# Side-chain swaps in a minibinder against NusG

The target is the antitermination protein NusG from Bacteroidota.

Target sequence: MSTKWYAIYTRPRWEKKVHGLLSQKGIESYCPLNKIRRKWSDRIKLIEEPLFKSYVFVKVTDEDRTAVRMTNGVVNFVYWNGKPGVIKDKEIQSIQKFLGEYENVSLIKMDLQKDDRVVVAAGPLMDQEGKVIEVKNKVAKVVIESLGYILVADIDKNNLISI

Starting binder sequence: GEEEQRPFFMMFLRMAKIANLMNELPDGDFDELMALMEKYGKEFPKNPEATAKEMDELIDEIERRLQ

Co-folded model of the target and the binder:
């Protein structure tokens, strides 16, 4: 029997808790965390919060589905055509690599015409193509098409090459 | 198959964006979010382009409310 990646739906603000409870049951799960710098009074604080509010990924066999559903805070699997939708390992790995390299990631609807096309020149997503959607002093916001239509990160301009 | 998996992920990312936005609304309703996710889970496989457009329009509407 092989395991597959699925998305599950959780109660609001239960994402980390559900991940912990599944781990206690020996069920592999992934709660993607976004690193955000927040200003408090006299310092900048690094906060890790779920990138996808109300969602956690689980890697399970069909036999494990009931145990997942019975976990506190889990509402259900995300369905596709009447059954739990399957996510490719490559898609999960891409999210993991993206979040391991970049901070302050935004989930944005793509509505832009093509502007500058770039390739990431360094880091875990090296050789990925994307589109620049906003330019600031030292960083650009780049949509990485291979990771999905909507994920956007601040990337150091020095790590982008126009193509 | 593989072809079904790719459109599912594209739907999922839109669902996640909607969930993130509704989490920012002061009057965001979790039951409403669940109903939308059930609706789109049925509609997206049947009409991917039309459902994606409908979801994108909803995203735009919520973003306007947050301004």
């Amino acid at each position: 029997m092989s395991t597959k990646w699925y998305a599950i739906y959780t109660r609001p603000r239960w994402e980390k808790k559900v991940h912990g409870l599944l781990s206690q049951k020996g069920i592999e799960s992934y709660c993607p965390l976004n690193k955000i710098r927040r200003k408090w009074s006299d310092r900048i604080k690094l906060i890790e919060e779920p990138l996808f509010k109300s969602y956690v990924f689980v890697k399970v066999t069909d036999e494990d589905r009931t145990a997942v559903r019975m976990t506190n805070g889990v509402v259900n699997f995300v369905y596709w055509n009447g059954k739990p939708g399957v996510i490719k390992d490559k898609e999960i790995q891409s999210i993991q690599k993206f979040l391991g390299e970049y901070e302050n990631v935004s989930l944005i609807k793509m509505d832009l015409q093509k502007d500058d096309r770039v390739v990431v020149a360094a880091g875990p997503l090296m050789d990925q193509e994307g589109k620049v959607i906003e330019v600031k002093n030292k960083v650009a916001k780049v949509v990485i098409e291979s990771l999905g239509y909507i994920l956007v990160a601040d990337i150091d301009k020095n790590n982008l090459i126009s193509i | 198959g593989e072809e079904e998996q790719r459109p599912f992920f594209m739907m999922f990312l839109r669902m996640a964006k909607i969930a993130n936005l509704m989490n920012e609304l002061p009057d965001g309703d979790f039951d409403e979010l669940m109903a939308l996710m059930e609706k789109y889970g049925k509609e997206f496989p049947k009409n991917p382009e039309a459902t994606a457009k409908e979801m994108d329009e909803l995203i735009d509407e919520i973003e306007r409310r947050l301004q």

All structures and outcomes here are computed predictions, and none comes from an experiment.

## Glu2 to Trp

Predicted binding affinity following Glu2 to Trp turns out far lower. At the start of the binder's first helix, Glu2 forms a salt bridge with target Lys88. The Trp candidate cannot be placed reliably on the target, so its contacts offer no explanation. The starting design remains the template, the best design so far and the basis for the next swap.

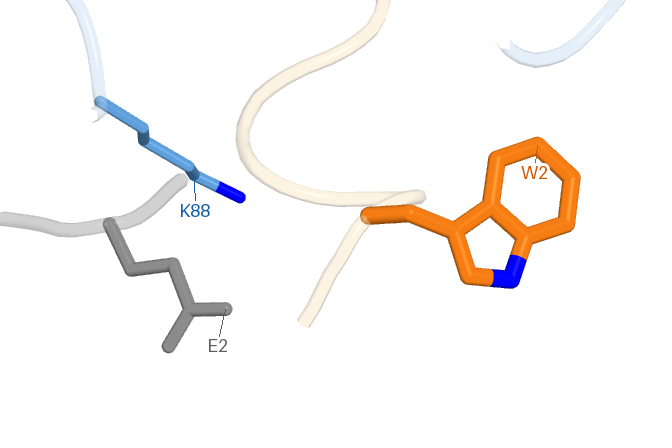
Glu2 to Trp, overlaid on the earlier pose near target Lys88, with the old side chain gray, the new one orange and the target blue. Each close-up shows one of several predicted models, with close polar atoms joined by dashes; the text goes by what most predictions agree on, which may be fewer bonds.

## Ala19 to Ser

According to the prediction, Ala19 to Ser makes the binder better at holding the target. Ala19, in the first helix, only grazes target Lys53 and Tyr55, whereas Ser hydrogen bonds to the Lys53 backbone. Its hydroxyl probably helps anchor this target loop while adding little bulk. This candidate becomes the template.

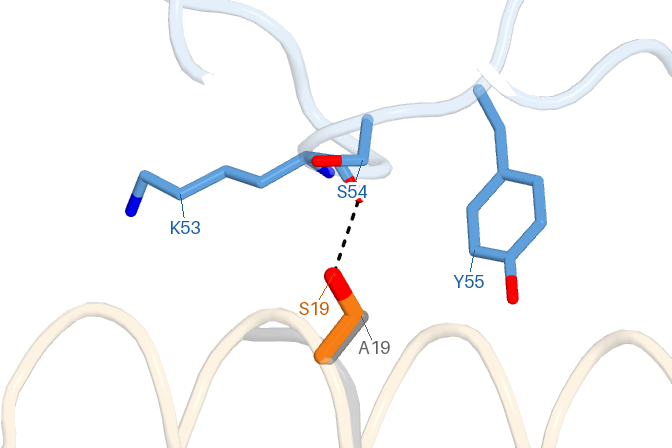
Ala19 to Ser, with target Lys53, Ser54 and Tyr55.

## Gly28 to Phe

The modelled interaction between the target and the Gly28 to Phe variant benefits. Gly28 sits in a binder loop with no steady partner, while Phe rests against target Pro12. Aromatic rings pair well with proline, which may outweigh the few contacts lost by binder Met34 and Met37. Phe28 is carried forward.

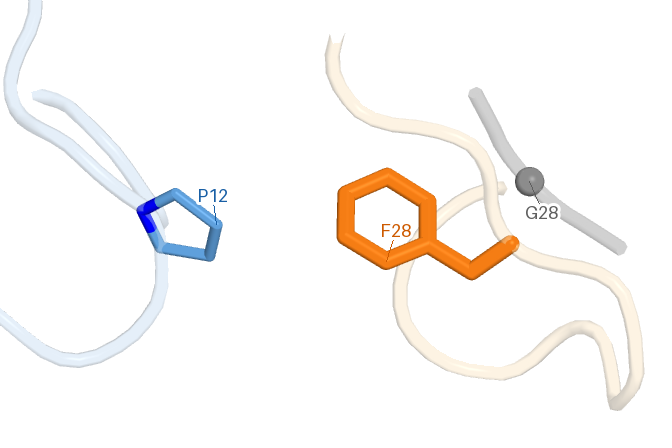
Gly28 to Phe, with target Pro12.

## Phe9 to Ile

Computed affinity following Phe9 to Ile comes out lower. From the first helix, Phe9 reaches target Ile87, Glu91 and Ile95. Ile keeps only Glu91, and binder Arg6 loses its salt bridge to that residue. The shorter, branched side chain seems unable to span the hydrophobic patch, and Phe9 stays.

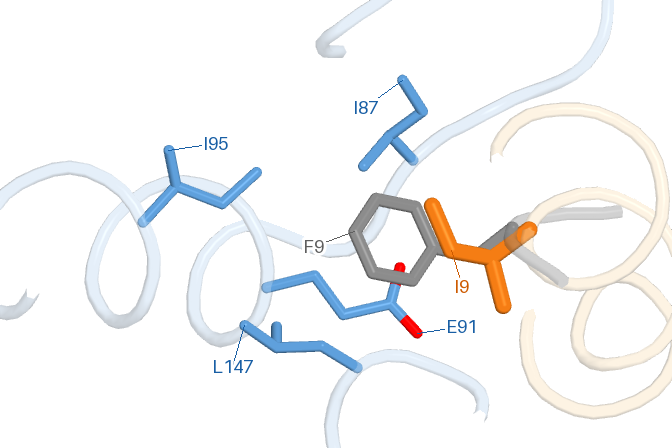
Phe9 to Ile, with target Ile87, Glu91 and Ile95.

## Asn20 to Tyr

Asn20 to Tyr is predicted to make the binder much worse at holding the target. Asn20, in the first helix, hydrogen bonds to the backbone of target Leu51 and Lys53. Tyr still touches Lys53 but makes neither bond, suggesting that a large ring cannot replace the compact amide. The template keeps Asn20.

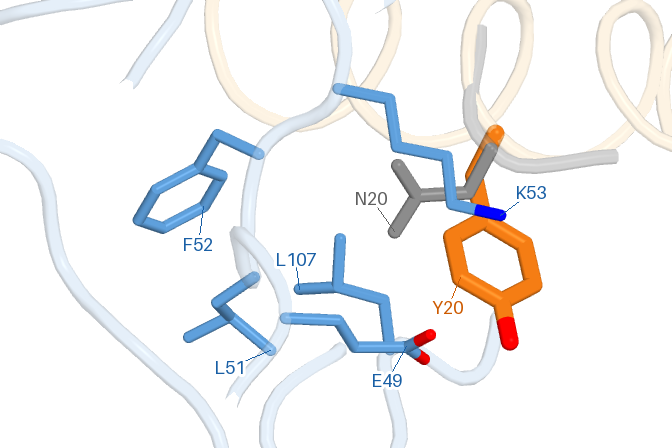
Asn20 to Tyr, with target Leu51, Phe52 and Lys53.

## Glu2 to Tyr

The predicted interaction with the Glu2 to Tyr variant is essentially unaffected. In this template Glu2 only brushes target Lys88, and Tyr finds no lasting contact, so there appears to be little to lose. Tolerance of Tyr also argues against blaming the Trp result simply on lost charge. Glu2 stays.

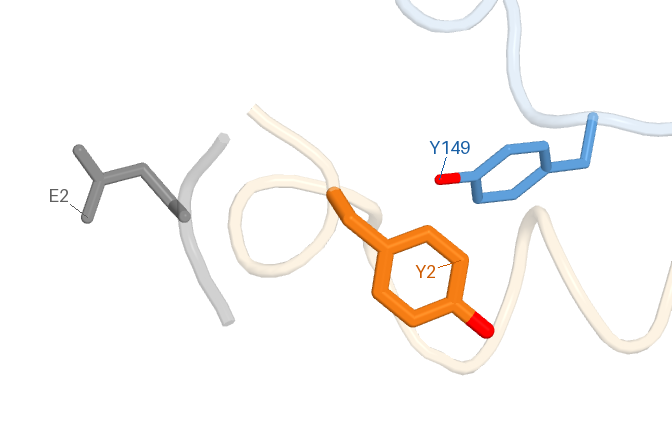
Glu2 to Tyr, with the old binder overlaid on the new pose and target Tyr149 drawn.

## Gln5 to Glu

Expected affinity following Gln5 to Glu is about the same. Gln5, early in the first helix, makes only glancing contact with target Lys88, while Glu lies against both Val86 and Lys88. No salt bridge appears despite the opposite charges, which may be why nothing is gained. The swap is not kept.

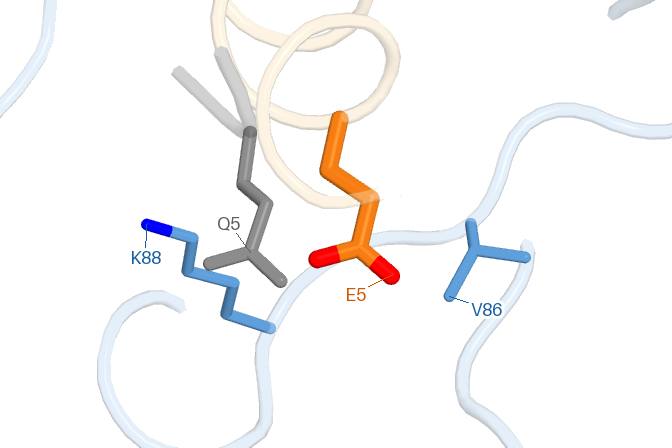
Gln5 to Glu, with target Val86 and Lys88.

## Phe12 to Arg

In the prediction, Phe12 to Arg leaves the binder far worse at holding the target. Midway along the first helix, Phe12 nestles among target Ala7, Phe52, Tyr55 and Phe57. The Arg candidate has no dependable bound structure, but burying a charge in this largely aromatic pocket would probably be costly. Phe12 remains.

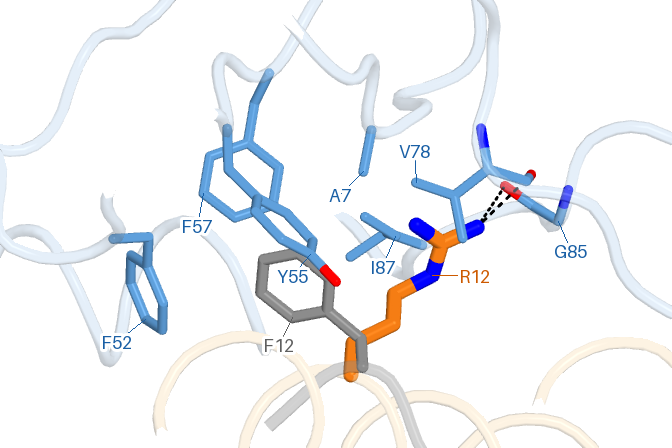
Phe12 to Arg, with target Ala7, Phe52, Tyr55 and Phe57.

## Arg14 to Pro

The computed interaction between the target and the Arg14 to Pro variant suffers. Both residues touch target Tyr149, and contacts elsewhere are both gained and lost, so they give no clear reason. Proline lacks a backbone amide hydrogen and may disturb the middle of the first helix. Arg14 is retained.

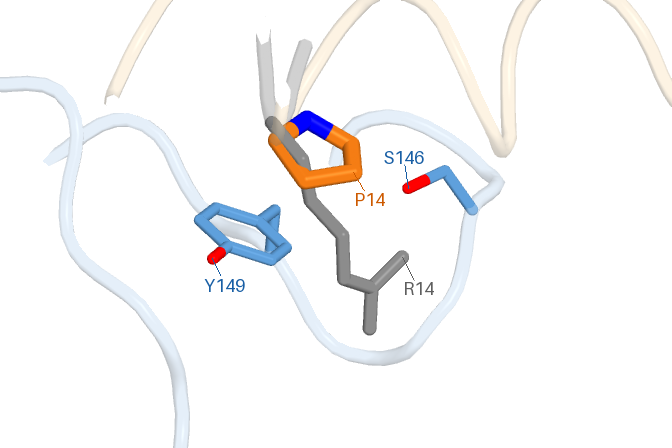
Arg14 to Pro, with target Ser146 and Tyr149.

## Pro7 to Leu

Predicted affinity following Pro7 to Leu turns out higher. Both side chains lie against target Trp80. Binder Gln5 gains contact with target Val86, while the binder's Arg6 salt bridge and Phe9's contact with target Ile95 disappear. That mixed picture does not explain the gain, but Leu may support the first helix better or cover the Trp80 ring more fully. Leu7 joins the template.

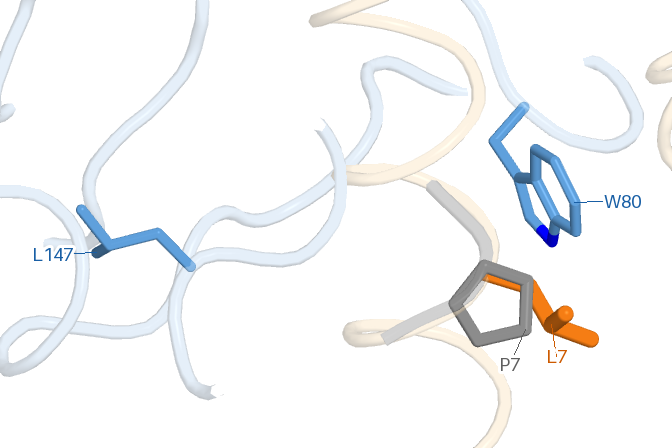
Pro7 to Leu, with target Trp80 and Leu147.

## Leu13 to Gln

According to the prediction, Leu13 to Gln makes the binder worse at holding the target. Leu13, in the first helix, contacts target Phe52 and Tyr149. Gln gives up Phe52, adds target Ile150 and hydrogen bonds to the Tyr149 backbone. The new bond apparently does not repay the loss of hydrophobic packing, so Leu13 stays.

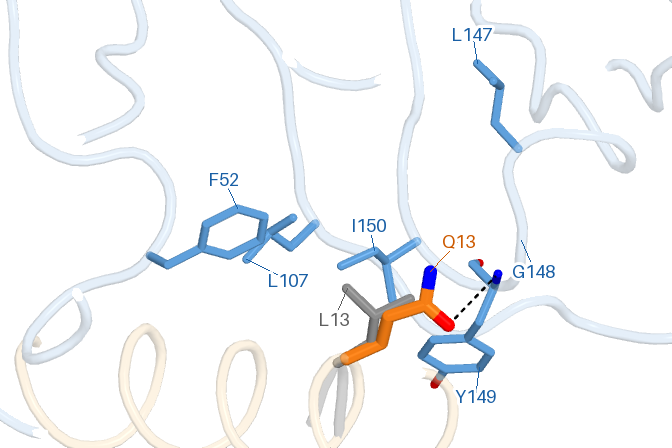
Leu13 to Gln, with target Phe52, Tyr149 and Ile150.

## Ala16 to Leu

The modelled interaction with the Ala16 to Leu variant suffers. Either residue meets target Phe52 and Tyr55, but with Leu present, binder Phe12, one helical turn away, trades Phe52 for target Val78 and Ile87. Binder Glu2 and Gln5 also lose contacts. The extra bulk probably nudges the first helix out of place. Ala16 is kept.

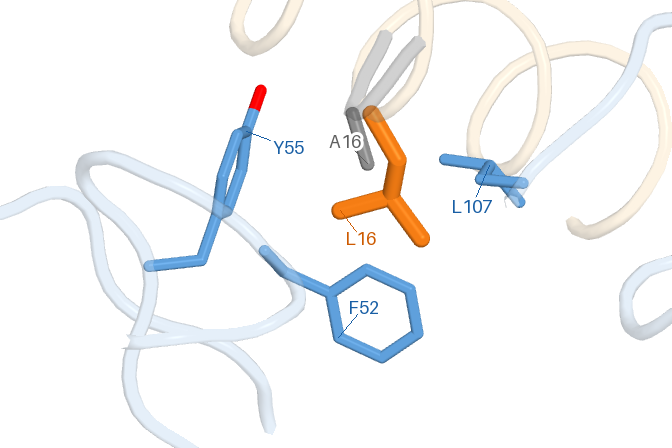
Ala16 to Leu, with target Phe52, Tyr55 and Leu107.

## Asn20 to Phe

Computed affinity following Asn20 to Phe is much lower. Like Tyr, Phe stays against target Lys53 but loses the backbone hydrogen bonds to Leu51 and Lys53. Seeing the same result with both rings strengthens the inference that this site needs a compact polar group. Asn20 stays.

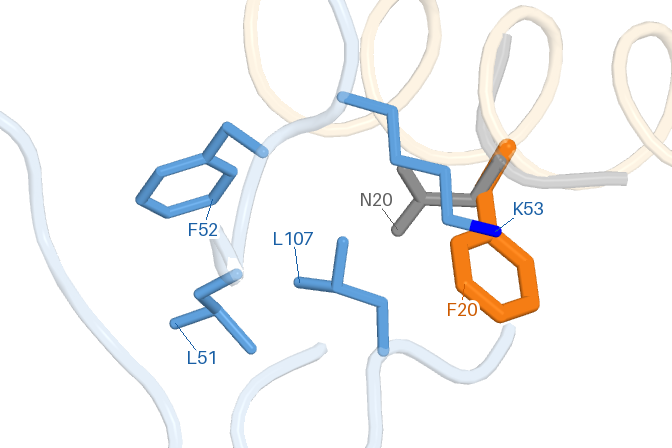
Asn20 to Phe, with target Leu51, Phe52 and Lys53.

## Leu7 to Ile

Leu7 to Ile is predicted to make the binder no better or worse at holding the target. Ile sits against target Trp80 as Leu does, and other contacts are unchanged. The broad ring seems to accept either aliphatic shape. The template keeps Leu7.

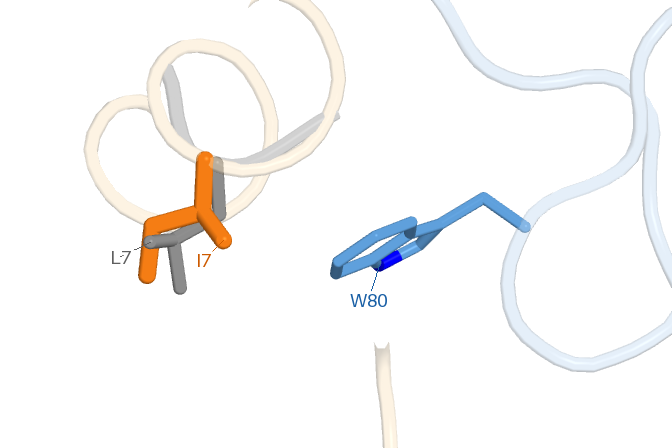
Leu7 to Ile, with target Trp80.

## Ser19 to Glu

The predicted interaction between the target and the Ser19 to Glu variant suffers badly. Glu touches target Lys53, Ser54 and Tyr55 and hydrogen bonds to the latter two, but Ser's bond to the Lys53 backbone is gone. Ala also lacks that bond, so there may be a further cost in crowding a charged group against the target. Ser19 remains.

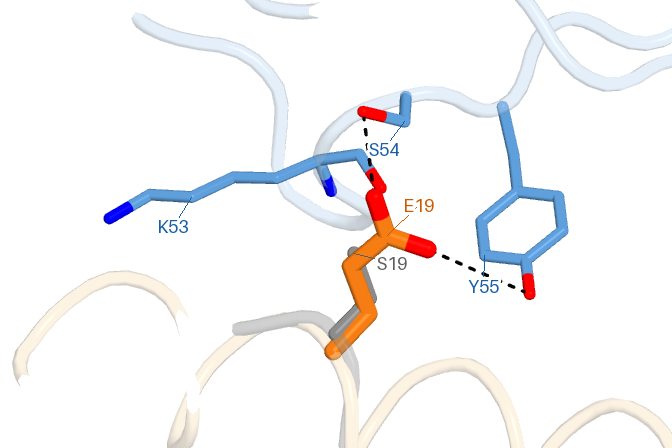
Ser19 to Glu, with target Lys53, Ser54 and Tyr55.

## Ile59 to Tyr

Expected affinity following Ile59 to Tyr turns out lower. Ile59, in the third helix, hardly reaches target Tyr149, while the new ring leans on target Lys109. Binder Lys17 gains packing contacts but loses its hydrogen bond to the backbone of target Leu107, a plausible source of the penalty. The swap is dropped.

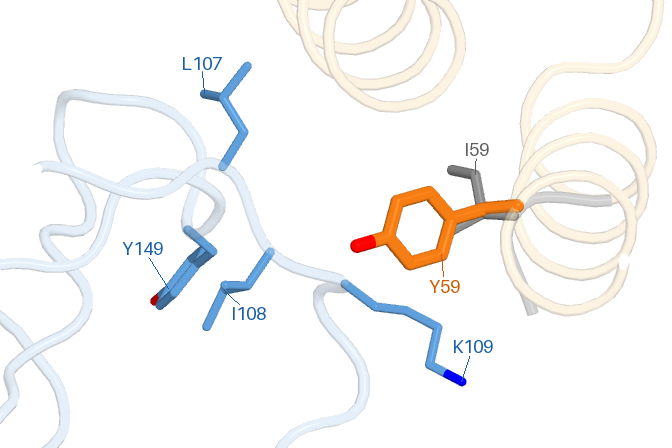
Ile59 to Tyr, with target Leu107, Ile108, Lys109 and Tyr149.

## The resulting design

The best candidate combines Ala19 to Ser, Gly28 to Phe and Pro7 to Leu. It is predicted to bind far better than the starting design, with a confidently modelled interface.

Final binder sequence: GEEEQRLFFMMFLRMAKISNLMNELPDFDFDELMALMEKYGKEFPKNPEATAKEMDELIDEIERRLQ

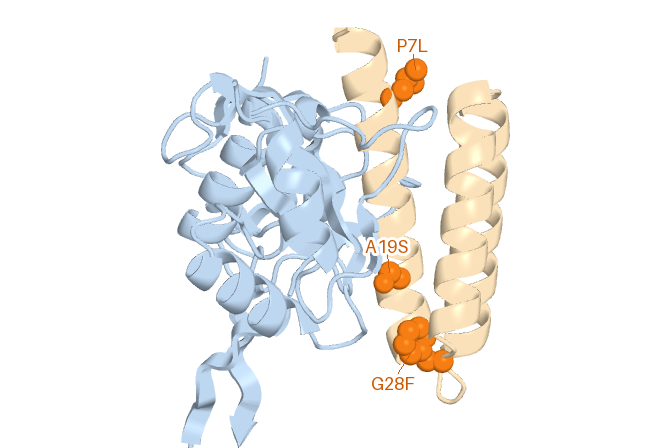
The whole final complex, with the target pale blue, the binder pale orange and the changed side chains as orange spheres.

## What this target wants from a binder

The predictions favor a first helix with a hydrophobic face: aromatic rings at binder positions 9 and 12, Leu at 13 and a small Ala at 16, together covering target Phe52, Tyr55, Phe57 and Ile87. Leu or Ile at 7 suits target Trp80. Binder Phe8 and Phe30 also make broad contacts, though no swap tests them.

Beside the target loop around Lys53, the predictions favor compact side chains that hydrogen bond to the backbone, namely Ser19 and Asn20. They also reward Phe28 against target Pro12, and hint that binder Lys17 should keep its bond to target Leu107.

They disfavor proline at 7 or 14, polar or charged residues at 12 and 13, and bulky replacements at 16, 19, 20 and 59, even when these add contacts. The swaps at 2 and 5 bring no predicted gain, and Trp at 2 carries a large penalty.